# Mutational analysis of a minibinder against a leucine rich repeat variant-containing protein

The target was a leucine rich repeat variant-containing protein from Actinomycetes, possibly a single domain of it. The binding site spanned its N-terminal helices and neighbouring loops, mixing nonpolar side chains with several arginines.

Target sequence: MAKTPERIWEEADLAARRLAGLALNPSTPQDVRQRIAYRAGLGPAERRALAVDPDPKVRLAVSVHPALSEEERAAIDYEVPTDCGFHHHPAPSVPRDPEDVRRDALCAHPMLRRKAARVHELPPDLVARLADDEDLGARVTLAQKHPPAELPDRPTGRLRRPRGPRGP

Starting 72-residue minibinder: MSIIEKAQEIFDDYEDNPDDITNEDVLDRLDELAESEGISPEELLKAILHAGLPPYDVEDELRDKEEELKRR

All structures and changes in binding described here were computed, and none was measured. Each round introduced two mutations into the binder and compared the variant with the working design, the best found up to that point.

## 1. Q8R and H50Y

Q8R with H50Y was predicted to be tolerated, leaving the working design unchanged. Like the histidine, binder Tyr50 lay against target Trp9, Ala12 and Asp13 and hydrogen-bonded to Asp13, suggesting that either polar aromatic ring suited this position. Binder residue 8 only grazed target Arg39 in both forms.

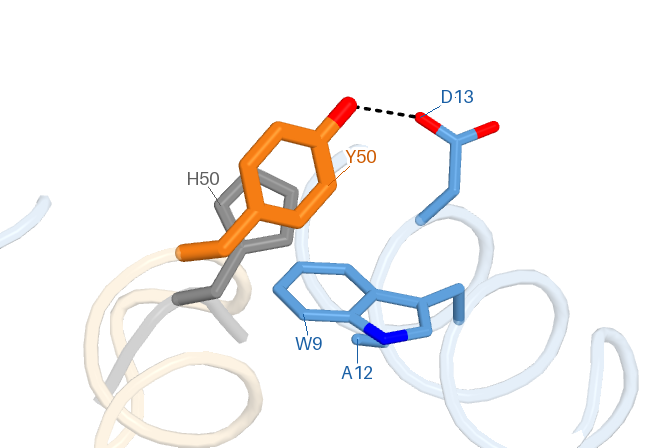
H50Y beside target Trp9, Ala12 and Asp13, with the old side chain gray, the new one orange and target residues blue. Here and below, any dashes link polar atoms that lie close in one sampled model; only those that persist from model to model count as bonds in the text.

## 2. G52M and D57W

The G52M and D57W variant scored far below the working design and could not be placed reliably. Binder Gly52 had lain near target Leu19, Arg39 and Gly41, and binder Asp57 near target Ala91, Pro92 and Ser93. Either bulky replacement may have crowded the binder's interface loop.

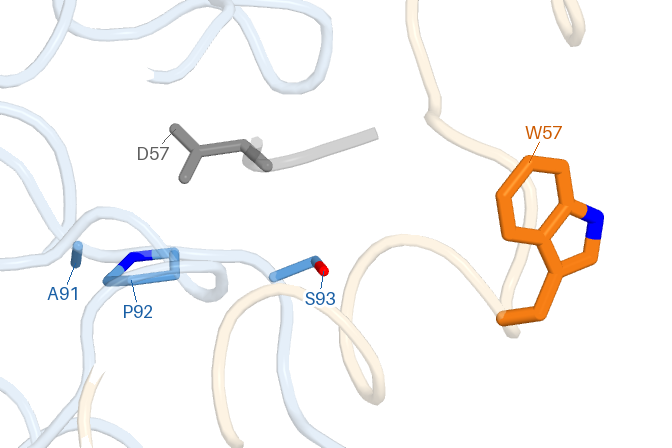
D57W overlaid on the earlier pose, near target Ala91, Pro92 and Ser93.

## 3. I3V and E43K

No appreciable change in affinity was predicted for I3V with E43K, and neither was kept. The smaller binder Val3 still reached target Ile8. Binder Lys43 largely lost the contact that glutamate had made with target Pro5, although binder Ile4 and Ala47 now also met target Ile8.

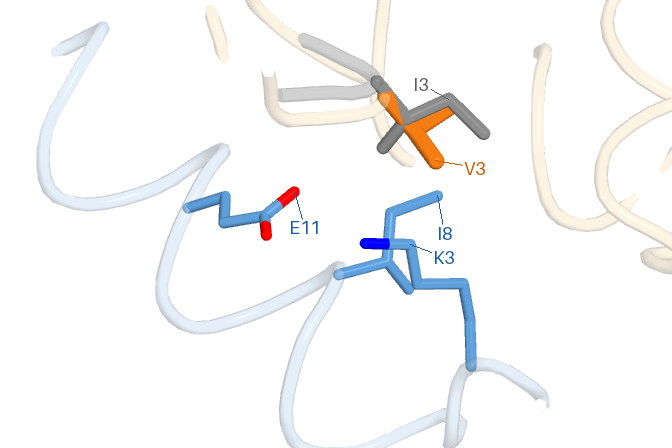
I3V with target Lys3, Ile8 and Glu11.

## 4. I4R and Y56A

I4R with Y56A was predicted to be severely damaging, and no dependable pose emerged. Binder Ile4 had rested on target Glu11 and Ala12. Binder Tyr56 had contacted target Tyr38, Ala40, Val64, His65, Pro66 and Pro92, a surface alanine could hardly cover. Losing the ring was a plausible cause, but the arginine may also have contributed.

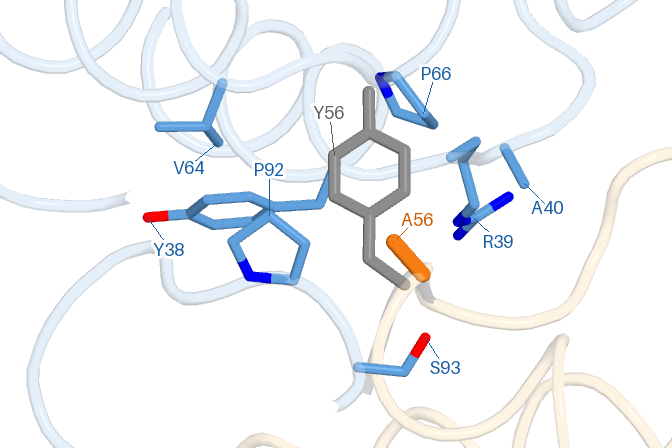
Y56A overlaid on the earlier pose, among target Tyr38, Ala40, Val64, Pro66 and Pro92.

## 5. L53E and P54D

L53E and P54D together were expected to reduce affinity sharply, leaving the binding mode uncertain. Binder Leu53 had formed a backbone hydrogen bond to target Arg39, with binder Pro54 lying close by. Despite the neighbouring arginine, acidic replacements may have been costly to bury, and removing proline may have loosened the loop.

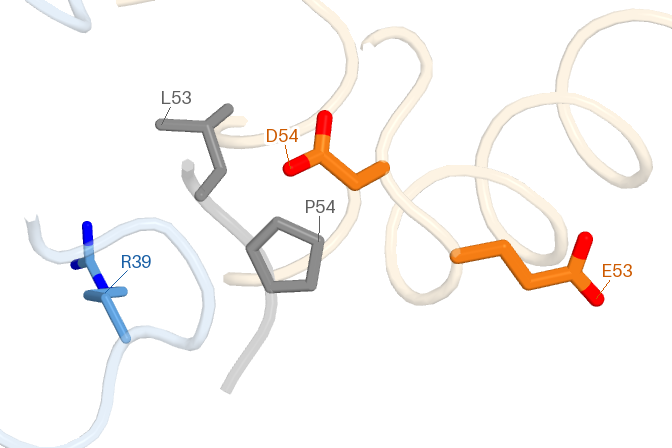
L53E and P54D overlaid on the earlier pose, beside target Arg39.

## 6. D12E and G52D

The pairing of D12E and G52D scored level with the working design and was not adopted. Lengthening binder Asp12 removed its salt bridge to target Arg35. Meanwhile, binder Asp52 settled against target Leu19 and Gly41 and hydrogen-bonded to the Gly41 backbone. The gain may have offset the loss, and glycine was evidently not obligatory here.

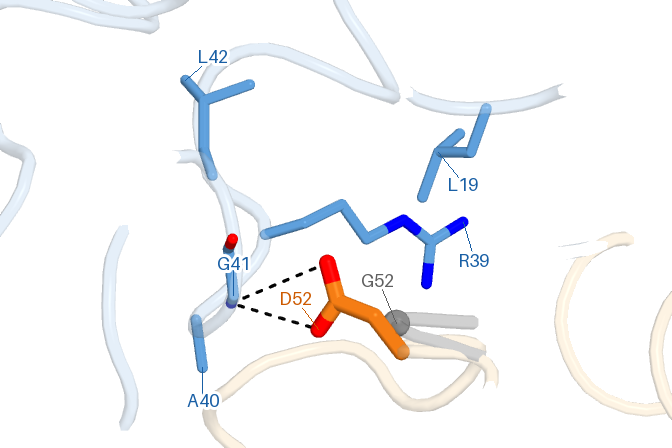
G52D with target Leu19, Arg39 and Gly41.

## 7. L53M and D60E

L53M with D60E was predicted to be tolerated but was not carried forward. Binder Met53 preserved both the nonpolar character of leucine and the backbone hydrogen bond to target Arg39. Binder Asp60 had only brushed target Arg96, so little was lost when glutamate made no lasting contact.

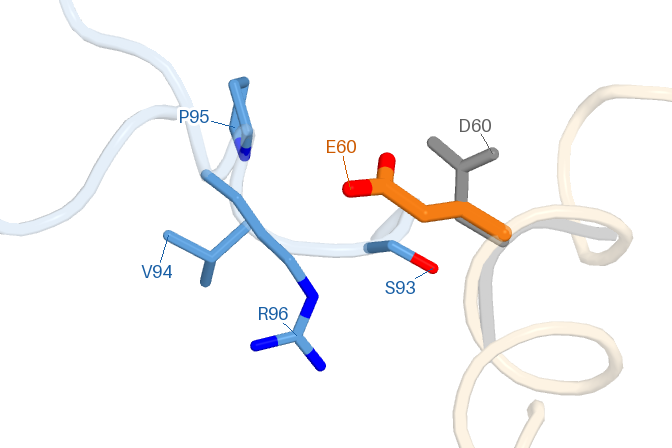
D60E near target Ser93, Pro95 and Arg96.

## 8. D16Q and E66Y

D16Q with E66Y was expected to enhance affinity, and the variant became the working design. Neither residue explained this directly: binder Gln16 gave up the aspartate's salt bridge to target Arg35, and binder position 66 had no stable target contact before or after.

The surrounding interface shifted, however. Binder Lys46 met target Trp9, binder Ala47 met target Ile8, and binder Gly52 formed a backbone hydrogen bond with target Gly41. Binder Leu53 now rested on target Ala12, Ala15 and Ala16. Binder Glu15 lost its bridge to target Arg35, and binder His50 lost some packing. The altered fit may have outweighed these losses.

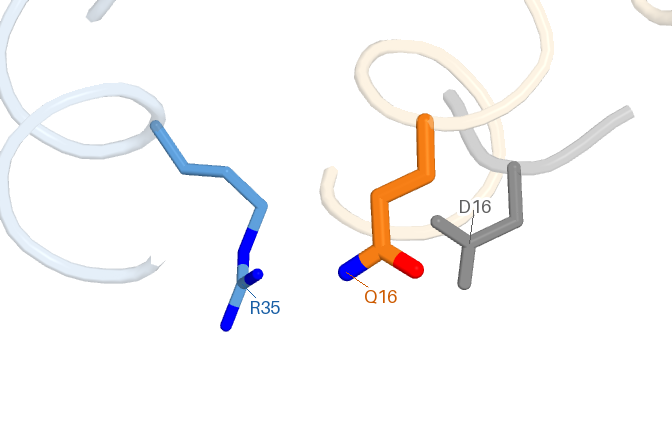
D16Q beside target Arg35.

## 9. E15D and L53A

Combining E15D with L53A was predicted to be damaging, and the variant was set aside. Binder Asp15 gained a salt bridge to target Arg39, whereas glutamate had only skimmed target Arg35 and Tyr38. Binder Ala53 made a backbone hydrogen bond to target Arg39 but lacked leucine's packing on target Ala12, Ala15 and Ala16. That uncovered nonpolar patch was the likelier cost.

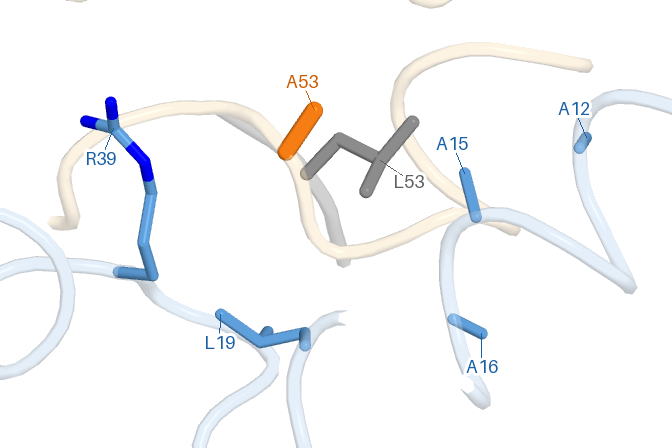
L53A with target Ala12, Ala15, Ala16 and Arg39.

## 10. L53M and E59V

The L53M and E59V variant scored below the working design. Binder Val59 kept the contact with target Ala40, but binder Met53 left the target's alanine patch and only grazed target Arg39. Methionine had been tolerated in round 7, so it may have become a liability once leucine occupied that patch. An effect of valine could not be excluded.

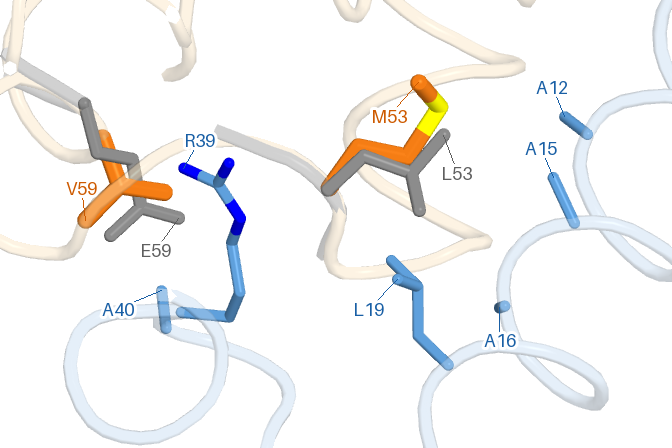
L53M and E59V with target Ala12, Ala15, Ala16, Arg39 and Ala40.

## 11. A47G and P55L

A47G with P55L was expected to reduce affinity greatly, and the complex could not be modelled with confidence. Glycine removed the methyl group that binder Ala47 had placed against target Ile8, and it tends to destabilise helices. Binder Pro55 had made little contact with target Tyr38, Arg39 and Ala40, but may have held the loop in shape.

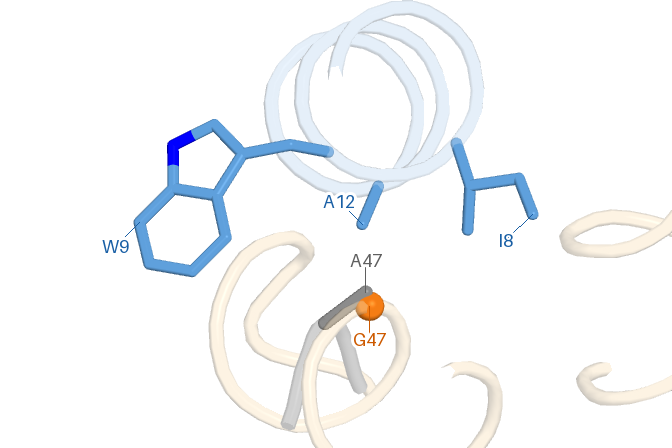
A47G overlaid on the earlier pose, near target Ile8, Trp9 and Ala12.

## 12. E43Q and E61I

E43Q and E61I jointly scored below the working design. Binder Gln43 stayed on target Pro5, while binder Ile61 exchanged glutamate's hydrogen bonds with target Ser93 for packing on target Arg96. Binder Ala47 also lost target Ile8, and binder Gly52 lost its bond to target Gly41. This wider shift may have mattered more than the local exchange.

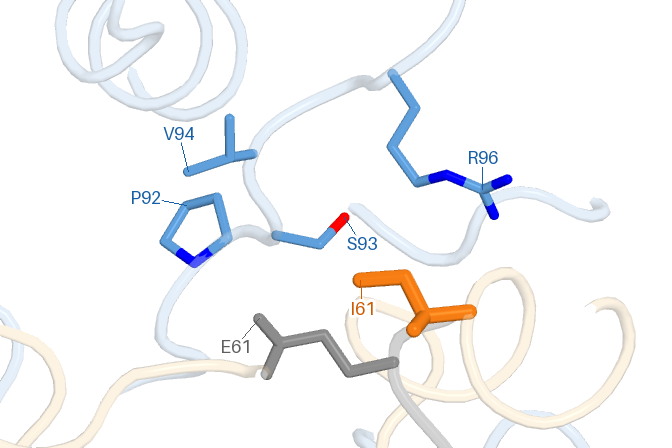
E61I with target Pro92, Ser93 and Arg96.

## 13. I3F and H50I

I3F with H50I was predicted to be strongly damaging. Binder Phe3 extended its contacts from target Ile8 to Lys3 and Glu11. Binder Ile50, however, touched only target Ala12, forfeiting the histidine's packing on target Trp9 and hydrogen bond to Asp13. Tyrosine had preserved both in round 1, suggesting a preference for a hydrogen-bonding ring, although phenylalanine may also have disturbed the fit.

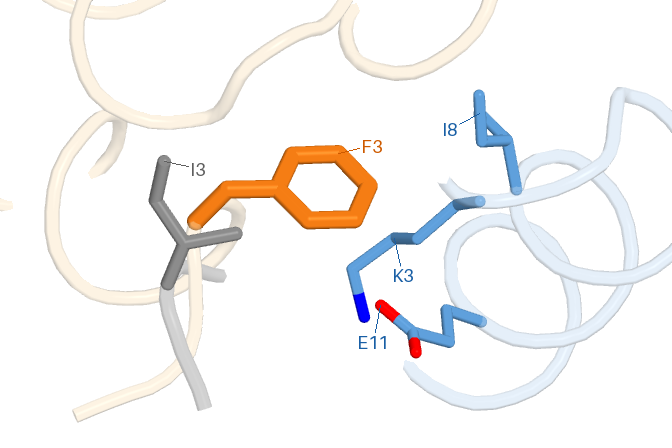
I3F with target Lys3, Ile8 and Glu11.

## 14. I4V and L53R

A large loss of affinity was predicted for I4V with L53R, which gave no reliable pose. Valine shortened binder Ile4, which had covered target Ile8, Glu11 and Ala12. Arginine put a long, charged side chain where binder Leu53 had met the alanine patch, near target Arg39. The latter seemed the greater mismatch, though it was not tested alone.

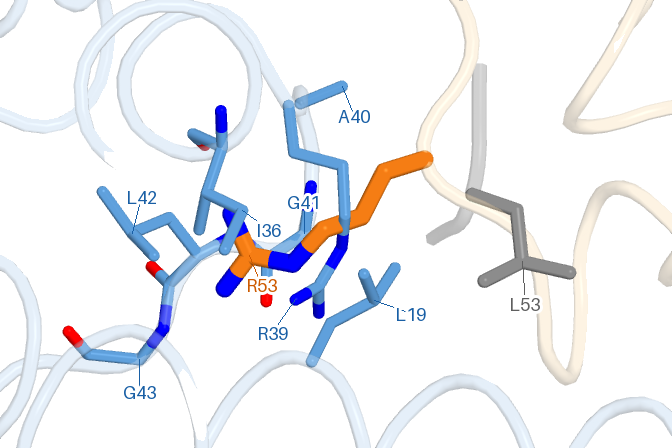
L53R overlaid on the earlier pose, near target Leu19, Ile36 and Arg39.

## 15. I4Y and L53G

The variant carrying I4Y and L53G scored far below the working design. Binder Tyr4 hydrogen-bonded to the backbone of target Ile8 and Ala12 and lay against target Glu11, Ala12 and Ala15. Binder Gly53 had no side chain to cover the alanine patch and may have made the loop too flexible. Binder Tyr56 also lost a hydrogen bond to the backbone of target Ala61.

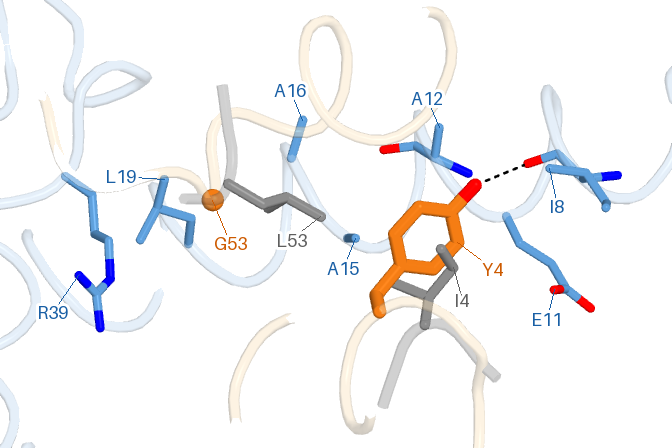
I4Y and L53G with target Ile8, Glu11, Ala12, Ala15 and Ala16.

## 16. E15D and E61S

E15D with E61S was predicted to be advantageous, and both mutations were kept. Binder Asp15 again formed a salt bridge to target Arg39, and it also packed against target Arg35 and Tyr38. Binder Ser61 relinquished the hydrogen bonds to target Ser93, which therefore appeared dispensable. Aspartate was the more plausible source of the gain, consistent with L53A having caused the loss in round 9, but neither mutation was isolated.

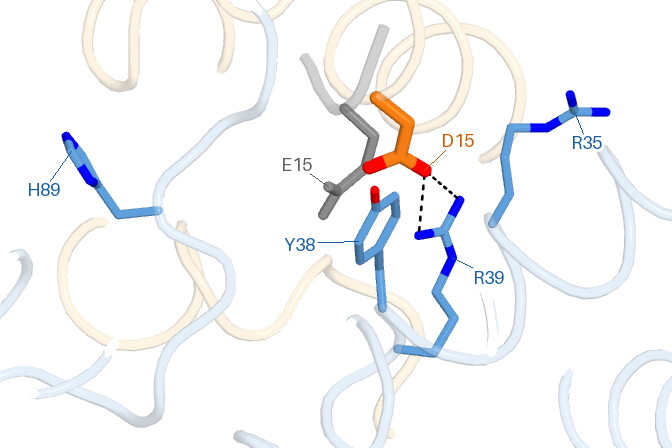
E15D with target Arg35, Tyr38, Arg39 and His89.

## The final design and what the target favored

The best design came from round 16 and carried E15D, D16Q, E61S and E66Y. It scored far above the starting design, with a confidently modelled interface.

Final sequence: MSIIEKAQEIFDDYDQNPDDITNEDVLDRLDELAESEGISPEELLKAILHAGLPPYDVEDSLRDKYEELKRR

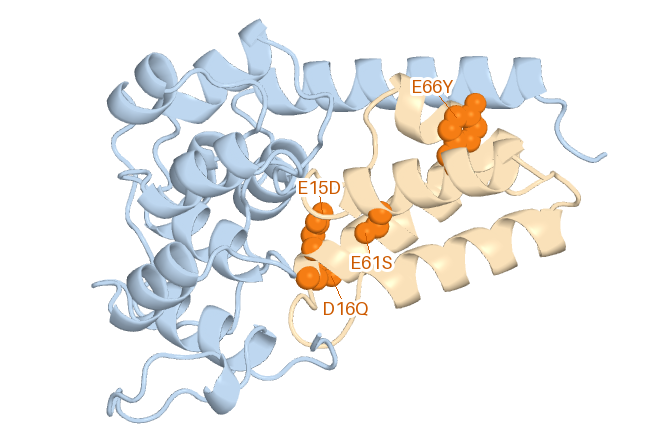
The final complex, with the target pale blue, the binder pale orange and side chains that differ from the start as orange spheres.

Because mutations came in pairs, preferences at single positions remained inferences. The predictions favored nonpolar coverage of the target's N-terminal helices: binder Leu53 on Ala12, Ala15 and Ala16, and binder Ile3, Ile4 and Ala47 around Ile8. Binder position 3 also accepted valine. Position 50 suited histidine or tyrosine, which could lie against target Trp9 while bonding to Asp13.

In the binder loop, the predictions favored keeping Tyr56 against target Tyr38, Ala40, Val64, His65 and Pro66, together with the backbone hydrogen bonds to target residues 38 to 41. Acidic residues suited specific positions, with binder Asp12 and Asp15 facing target Arg35 and Arg39, and binder Asp64 facing target Arg96. Binder positions 16 and 61 did not need a charge.

The combinations to avoid were those that shrank or charged binder Leu53, removed the ring at 50 or 56, replaced Pro54 or Pro55, put glycine at 47, or added bulk at both 52 and 57.